A helical surface crowded with carboxylates poses a particular chemical problem: a binder must displace water from charged groups and make up for the hydration they lose. The site considered here, on a bacterial group 1 truncated hemoglobin, mixed such groups with glutamines, an arginine and scattered nonpolar residues. The binder was a nanobody (VHH). All structures and changes in binding described below were computed, and none was measured.

Target sequence: MSKLFEKIGGRDAVNAAVDVFYNRVLADTRIKHFFEGIDMAAQRRKQIMFLTYAFGGPNTYDGKGMREAHEALVAQGLSDEHFDAVVENLGATLQELGVADELIQEAAAIAESTRLDVLLK

Starting nanobody: EVQLVESGGGLVQPGGSLRLSCAASGFTFSRYIMYWVRQAPGKGLEWVSEIFLRPSHTKYPDSVKGRFTISRDNAKNTLYLQMNSLRPEDTAVYYCAKGLVWKRRNFDEYRGQGTLVTVSS

Here is the predicted structure of the unmutated complex.
């Protein structure tokens, strides 16, 4: 378990963040259509996994799985600007939850590391 | 303490070239978006290039696209701006700026002292 994960607040922080993050992305007209769908429980689980990873949590990164999971979205136009918006919403979420800016930057940098896999580049 | 030191400015004729450098210290350079911004006499700050954590991901406004190239050497903690086909309207003080991945194009927090570029006959 990383020091970042502990400093952010661990699993409790992931649980507090997931709903704030989801509400923010669903309100963001730039990206909300990528997060809407019939299976909202599956979408929420994907976001918990993503947030756990970005917070430095104990899960293992699966780049091939990340690429496969985003093939349809990239075919629908998922691009750099949408990824940028997601990272902005992640940071705003953590800021709303009172996380210090340096810790937010660390989490955002981890999220940024997934860009090439998410966008199939 | 964050320090950014710009250099390489000078007087150049229209159509000429200059290469600016920015020496960075006091933070983990490779973990931050970096910017070149400029301030022409009597004007506000204008971003002219953005480079992400991965050096291959760069952005430019239309006013400089195709003429300016941002690059970074993460091993040397140095940011560069190659400016070609310079025009009189490129005359400005150029600043290097540290950016947050989740707060893009917010330049007020950390920038250097600037280096003057004058494009004139």
């Amino acid at each position: 378990m990383s020091k970042l994960f502990e400093k952010i607040g661990g699993r409790d922080a992931v649980n507090a963040a997931v709903d704030v993050f989801y509400n923010r992305v669903l309100a963001d007209t730039r990206i909300k259509h990528f997060f809407e769908g019939i299976d909202m429980a599956a979408q929420r689980r994907k976001q918990i996994m993503f947030l756990t990873y970005a917070f430095g949590g104990p899960n293992t990164y699966d780049g091939k799985g990340m690429r496969e999971a985003h093939e349809a979205l990239v075919a629908q136009g998922l691009s750099d600007e949408h990824f940028d918006a997601v990272v902005e919403n992640l940071g705003a979420t953590l800021q709303e939850l009172g996380v210090a800016d340096e810790l937010i930057q660390e989490a955002a940098a981890i999220a940024e590391s997934t860009r090439l896999d998410v966008l199939l580049k | 303490e964050v320090q950014l030191v710009e250099s390489g400015g000078g007087l150049v004729q229209p159509g000429g070239s200059l290469r600016l450098s920015c020496a960075a210290s006091g933070f983990t350079f490779s973990r931050y978006i970096m910017y070149w911004v400029r301030q022409a006499p009597g004007k506000g700050l204008e971003w002219v290039s953005e480079i992400f954590l991965r050096p291959s991901h760069t952005k430019y406004p239309d006013s400089v696209k195709g003429r300016f190239t941002i690059s970074r050497d993460n091993a040397k903690n140095t940011l560069y701006l190659q400016m070609n086909s310079l025009r009189p309207e490129d005359t400005a003080v150029y600043y290097c700026a540290k950016g947050l991945v989740w707060k893009r194009r917010n330049f007020d927090e950390y920038r250097g002292q600037g280096t003057l570029v004058t494009v004139s006959s």

Residues were numbered sequentially along each chain, not by an antibody scheme. Each round made substitutions in the template, the best nanobody up to that point, and compared the variant with it.

## Round 1

L53K/K98D replaced L53 in CDR2, which lay against target A109 and E112, and K98 in CDR3, which had no persistent target contact. The pair was predicted to hurt binding severely, and the starting design remained the template. The variant could not be placed reliably on the target, so contacts offered no explanation, and neither substitution could be singled out.

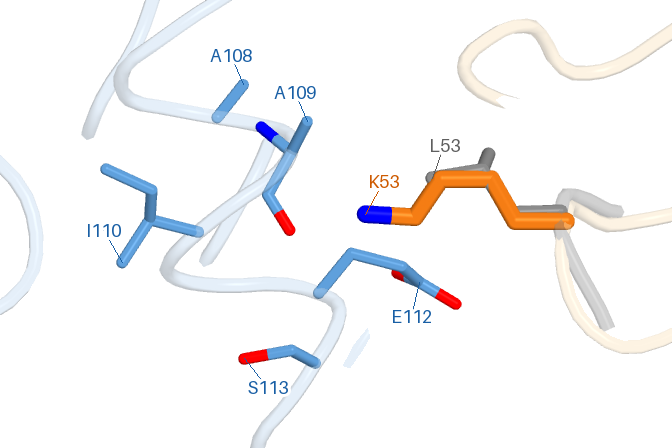
L53K, overlaid on the earlier design's pose near target A109, E112 and S113, with the old side chain in gray, the new one in orange and target residues in blue. These views use one predicted model apiece and draw its polar contacts as dashes; the text counts only contacts that most of the models share.

## Round 2

R31L altered a CDR1 residue whose backbone hydrogen-bonded to target Q105. The variant's predicted affinity was higher, and it became the template. L31 kept the backbone bond and added packing against target Q105 and E106, probably by covering their methylene groups. Elsewhere, binder T28 and H57 gained hydrogen bonds to target E102 and D84, respectively, while binder W102 lost contact with target V87 and A108.

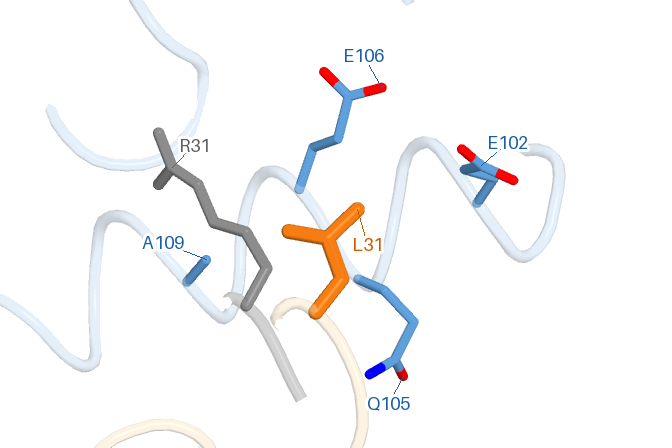
R31L beside target E102, Q105, E106 and A109.

## Round 3

T28R/R104P replaced T28 in CDR1, hydrogen-bonded to target E102, and R104 in CDR3, then salt-bridged to target E88. The modelled variant bound more favorably, and both substitutions were carried forward. R28 formed salt bridges with target E102 and E106, P104 rested against target E88, and binder L31 lost its packing on target Q105. Pairing one arginine with two carboxylates plausibly outweighed the lost bridge, although the two substitutions were not separated here.

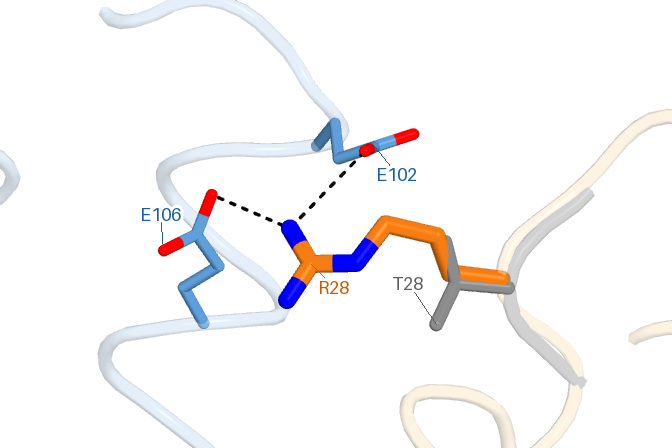
T28R with target E102 and E106.

## Round 4

Y32T shortened a CDR1 side chain that leaned on target Q105. It was computed to be highly unfavorable for binding and was not retained. No dependable bound structure emerged. A small, branched threonine may have been unable to fill the space occupied by the ring.

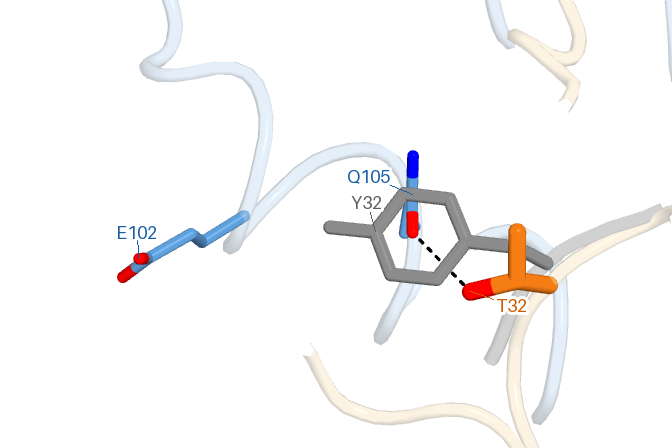
Y32T near target E102 and Q105.

## Round 5

R28Y replaced the arginine that bridged target E102 and E106. The predicted complex was much less tight than with the template. Y28 still touched target E102, but both salt bridges were gone, suggesting that a neutral ring was a poor substitute for a positive charge beside this acidic pair.

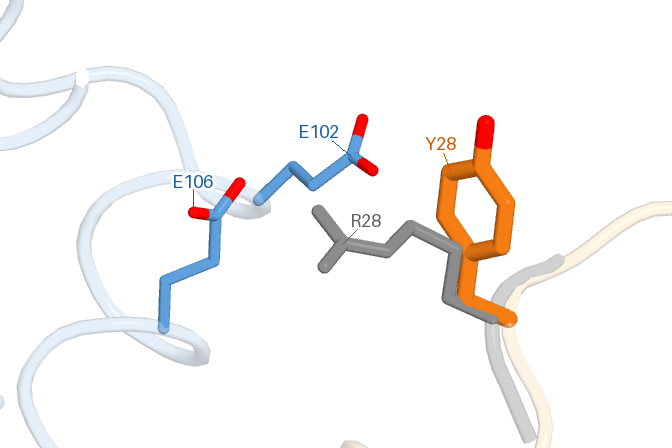
R28Y beside target E102 and E106.

## Round 6

H57S changed a CDR2 histidine that contacted target D80, D84 and R115 and hydrogen-bonded to the last two. In the calculations, it seemed to hurt binding. S57 made no lasting contact, probably because serine was too short to reach these residues. Binder R54 also lost contact with target L116, while binder F52 gained contact with target E112.

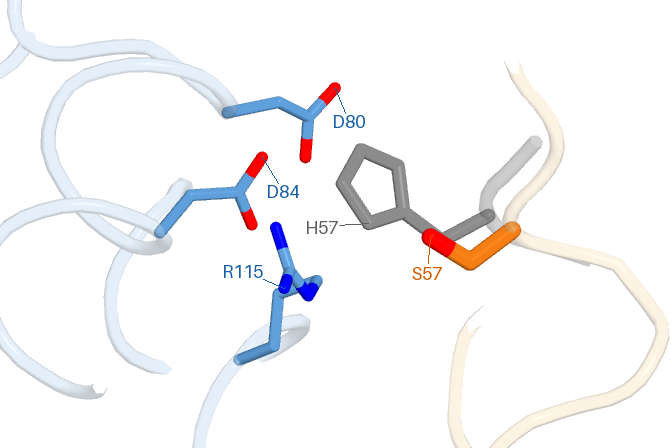
H57S with target D80, D84 and R115.

## Round 7

R28I put an aliphatic side chain in place of the arginine paired with target E102 and E106. Predicted affinity was lower than the template's. I28 only grazed target E102, again pointing to the value of the salt bridges. The contacts did not explain why isoleucine cost less than tyrosine.

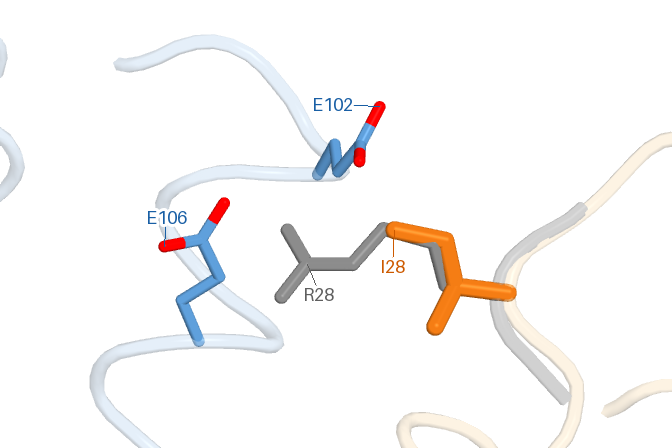
R28I near target E102 and E106.

## Round 8

Y32W enlarged the CDR1 ring lying against target Q105. In the modelled complex, the variant bound far less favorably than the template. W32 still lay against the same glutamine, so the contacts did not account for the loss. The bulkier indole may have fitted poorly within the binder's own loops.

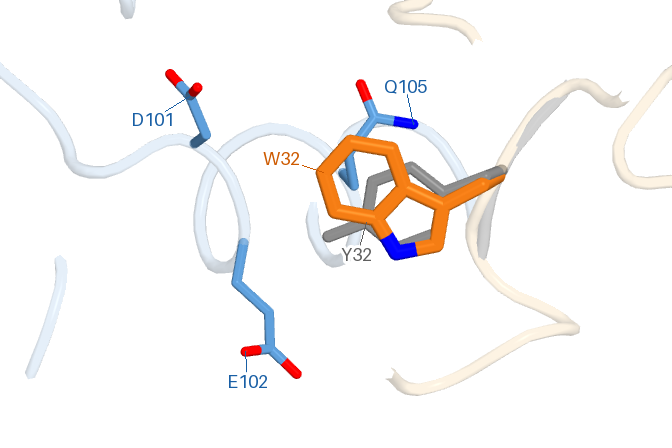
Y32W with target D101, E102 and Q105.

## Round 9

R28Y/K59N replaced two basic residues: R28, paired with target E102 and E106, and K59 in CDR2, paired with target D84. The combination was predicted to be strongly unfavorable, and its binding geometry was uncertain. Removing two positive charges probably reduced attraction to the acidic surface. However, R28Y alone had already carried a large penalty, so the effect of K59N remained unknown.

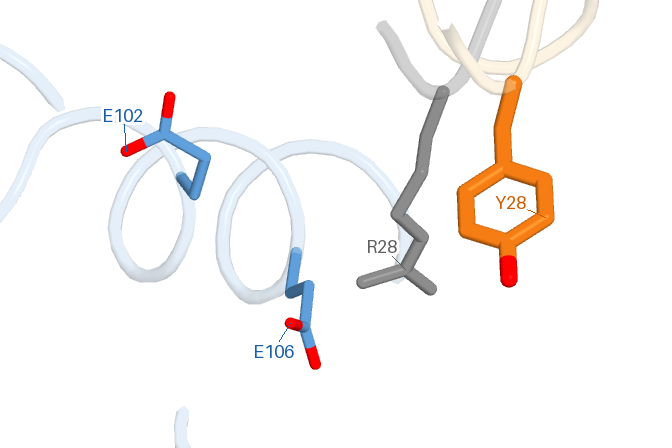
R28Y, from the double substitution, with target E102 and E106.

## Round 10

Y32W/F52L changed the rings that touched target Q105 and D84, in CDR1 and CDR2 respectively. The complex was computed to be far weaker than the template's. W32 kept its contact, whereas L52 merely brushed target D84 and R115. Packing was also lost between binder H57 and target D84, and between binder L100 and target Q105. Because Y32W had fared very poorly alone, the cost of F52L could not be judged.

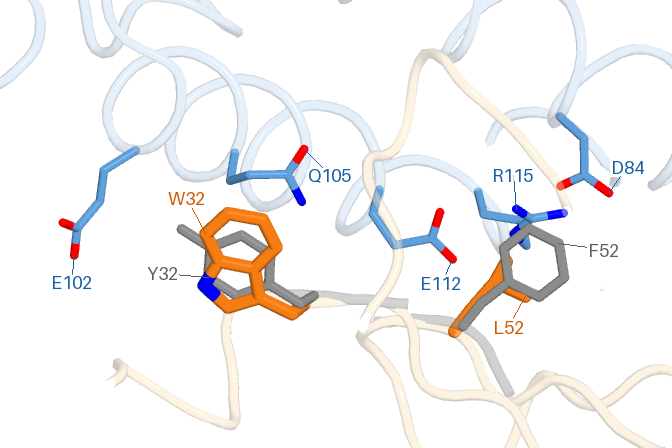
Y32W/F52L with target D84, E102, Q105, E112 and R115.

## Round 11

L31N/H57W replaced L31, which contacted target Q105 and E106, and H57, which met target D80, D84 and R115. Together they were predicted to hurt binding greatly. N31 retained the backbone bond to target Q105 but no longer touched E106, and W57 hydrogen-bonded to target D84 but not R115. Binder R28 also lost both salt bridges, so disruption in either loop could have contributed.

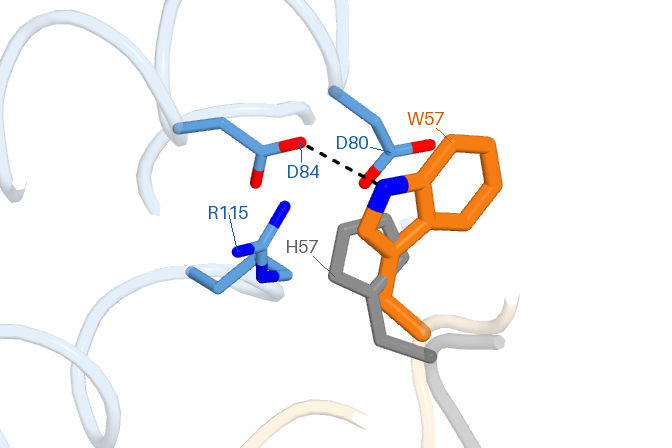
H57W beside target D80, D84 and R115.

## Round 12

L100Y/W102T altered CDR3, where L100 touched target Q105 and W102 covered target G91, A92, Q95, D101 and I104. Computed affinity fell far below the template's. T102 reached only target G91 and Q95, and Y100 shifted to target D101. Binder Y32 gained a hydrogen bond to that aspartate, while binder R54 left target L116. Reduced coverage of the patch was a plausible cause, though neither substitution was tested alone.

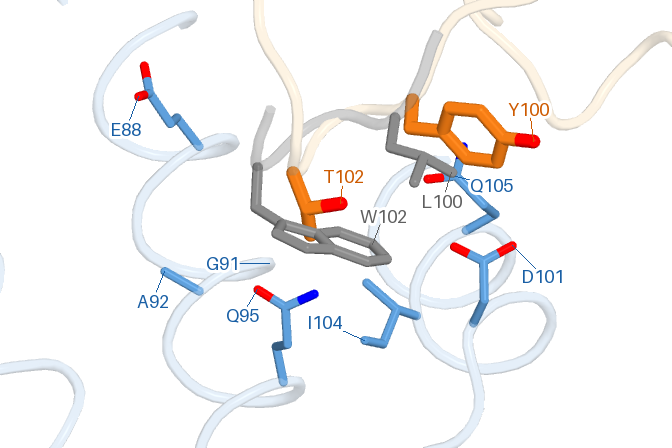
L100Y/W102T with target G91, A92, Q95, D101, I104 and Q105.

## Round 13

Y32F removed only the hydroxyl from the ring beside target Q105. The variant bound less favorably in the model, although F32 preserved that contact. The hydroxyl may therefore have served a role that the interface contacts did not reveal. The milder penalty than for threonine or tryptophan suggested that ring size also mattered.

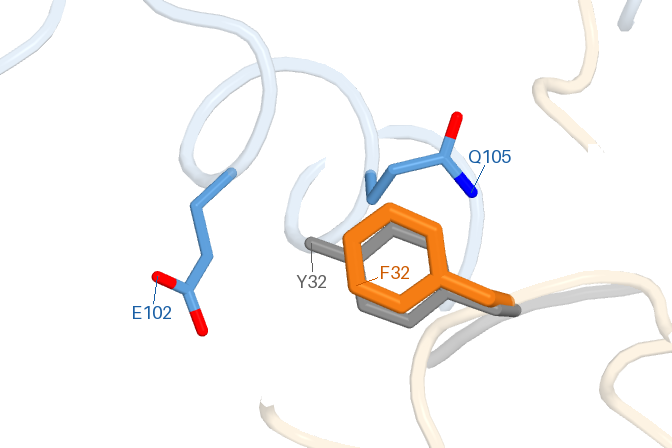
Y32F near target E102 and Q105.

## Round 14

L31R restored the starting residue where leucine touched target E106 and bonded through its backbone to Q105. It was predicted to be unfavorable for binding. R31 kept the backbone bond and formed a salt bridge with target E106, but binder R28 lost its bridge to target E102. The neighboring arginines may have competed for one acidic patch, so that the added charge displaced a useful interaction.

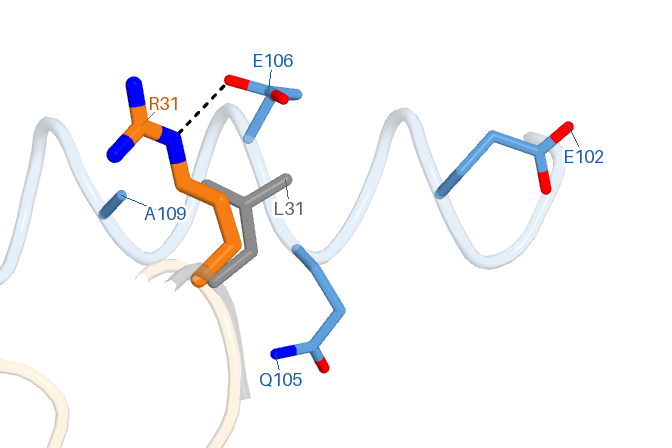
L31R with target E102, Q105, E106 and A109.

## Round 15

V101R replaced a CDR3 valine that nestled among target V87, Q105 and A108 and made a backbone hydrogen bond to Q105. The complex was expected to be much less tight, and no reliable arrangement of the partners was found. A long, charged side chain probably could not fit this largely nonpolar spot, despite the acidic surroundings.

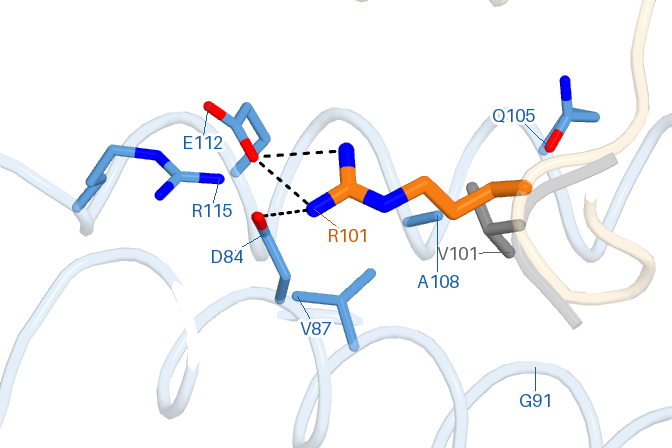
V101R among target D84, V87, Q105, A108 and E112.

## Round 16

H57Y/P104R exchanged the histidine hydrogen-bonded to target D84 and R115 and the proline resting on target E88. The pair seemed to hurt binding in the model. Y57 kept the histidine's packing and its bond to target D84, but not the bond to R115, while R104 formed a salt bridge with target D84. Binder R54 and L100 lost packing on target E112 and Q105, respectively. These losses may have outweighed the new bridge, but neither substitution was isolated.

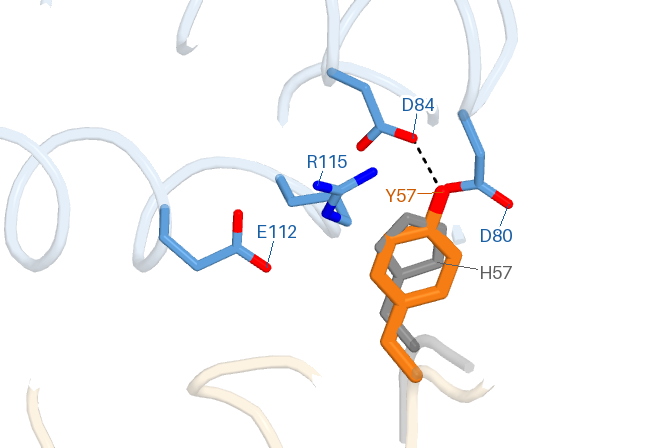
H57Y with target D80, D84, E112 and R115.

## Round 17

W102Y changed the CDR3 aromatic residue spanning target G91, A92, Q95, D101 and I104. Predicted affinity was higher, and the variant became the template. Y102 covered the same residues and added a hydrogen bond to target D101. Binder L100 also gained contact with that aspartate, while binder R28 lost packing on target E102 but kept the salt bridge. Tyrosine probably suited the patch by combining a flat face with a hydroxyl for the carboxylate.

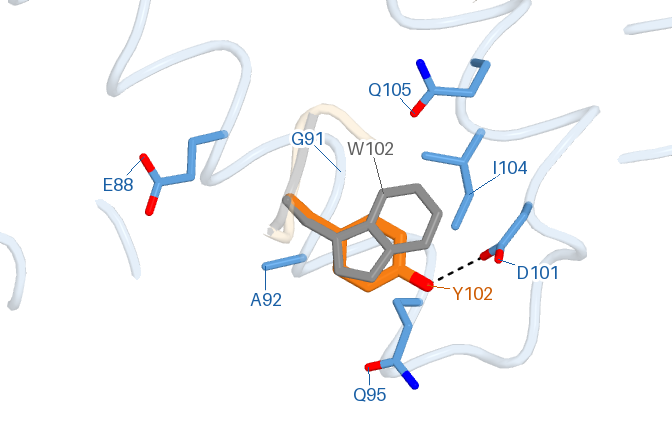
W102Y with target G91, A92, Q95, D101 and I104.

## Round 18

R54D reversed the charge of a CDR2 residue that formed a salt bridge with target E112 and lay against L116. The modelled variant bound less favorably, and the template was kept. D54 had no stable contact with the target, probably because it was both too short and repelled by target E112.

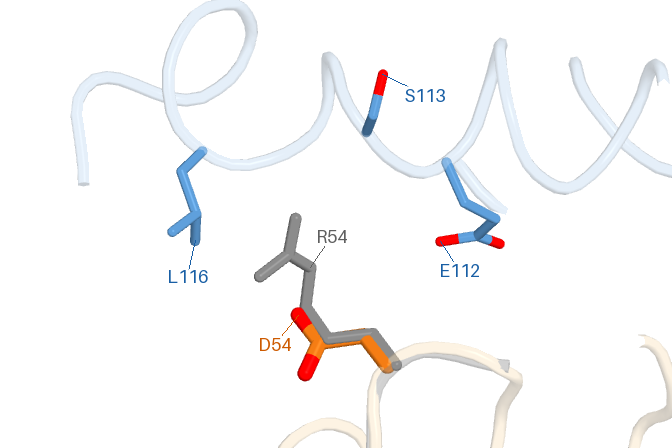
R54D near target E112, S113 and L116.

## The resulting design and the site's preferences

The best design overall was the round 17 variant, which carried T28R/R31L/W102Y/R104P. It was predicted to bind far better than the starting nanobody, and its interface was modelled with confidence.

Final nanobody: EVQLVESGGGLVQPGGSLRLSCAASGFRFSLYIMYWVRQAPGKGLEWVSEIFLRPSHTKYPDSVKGRFTISRDNAKNTLYLQMNSLRPEDTAVYYCAKGLVYKPRNFDEYRGQGTLVTVSS

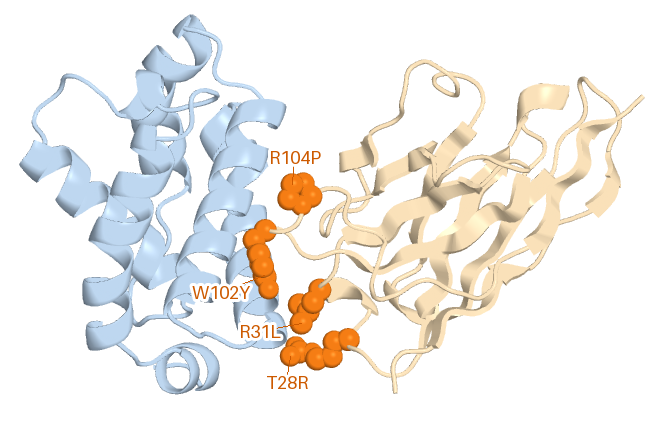
The whole final complex, with the target in pale blue, the binder in pale orange and the side chains that differ from the start as orange spheres.

The predictions favored positive charges placed against particular carboxylates: binder R28 against target E102 and E106, and binder R54 against target E112. Between these, they favored leucine at binder position 31 and a compact nonpolar valine at 101, both bonded through the backbone to target Q105. Tyrosine was the preferred residue at 32, beside target Q105, and at 102, where it covered the patch around target G91 and bonded to D101. At 57, only histidine among the residues tried bonded to both target D84 and R115. Binder F52, L53, K59, L100 and P104 completed the interface, but their individual contributions were not isolated.

The predictions argued against removing the charge at binder position 28, reversing it at 54, shortening the side chain at 57, or altering the ring at 32. They also disfavored arginine at 31 and 101: even on this acidic surface, positive charge appeared useful only where it had room and a partner of its own.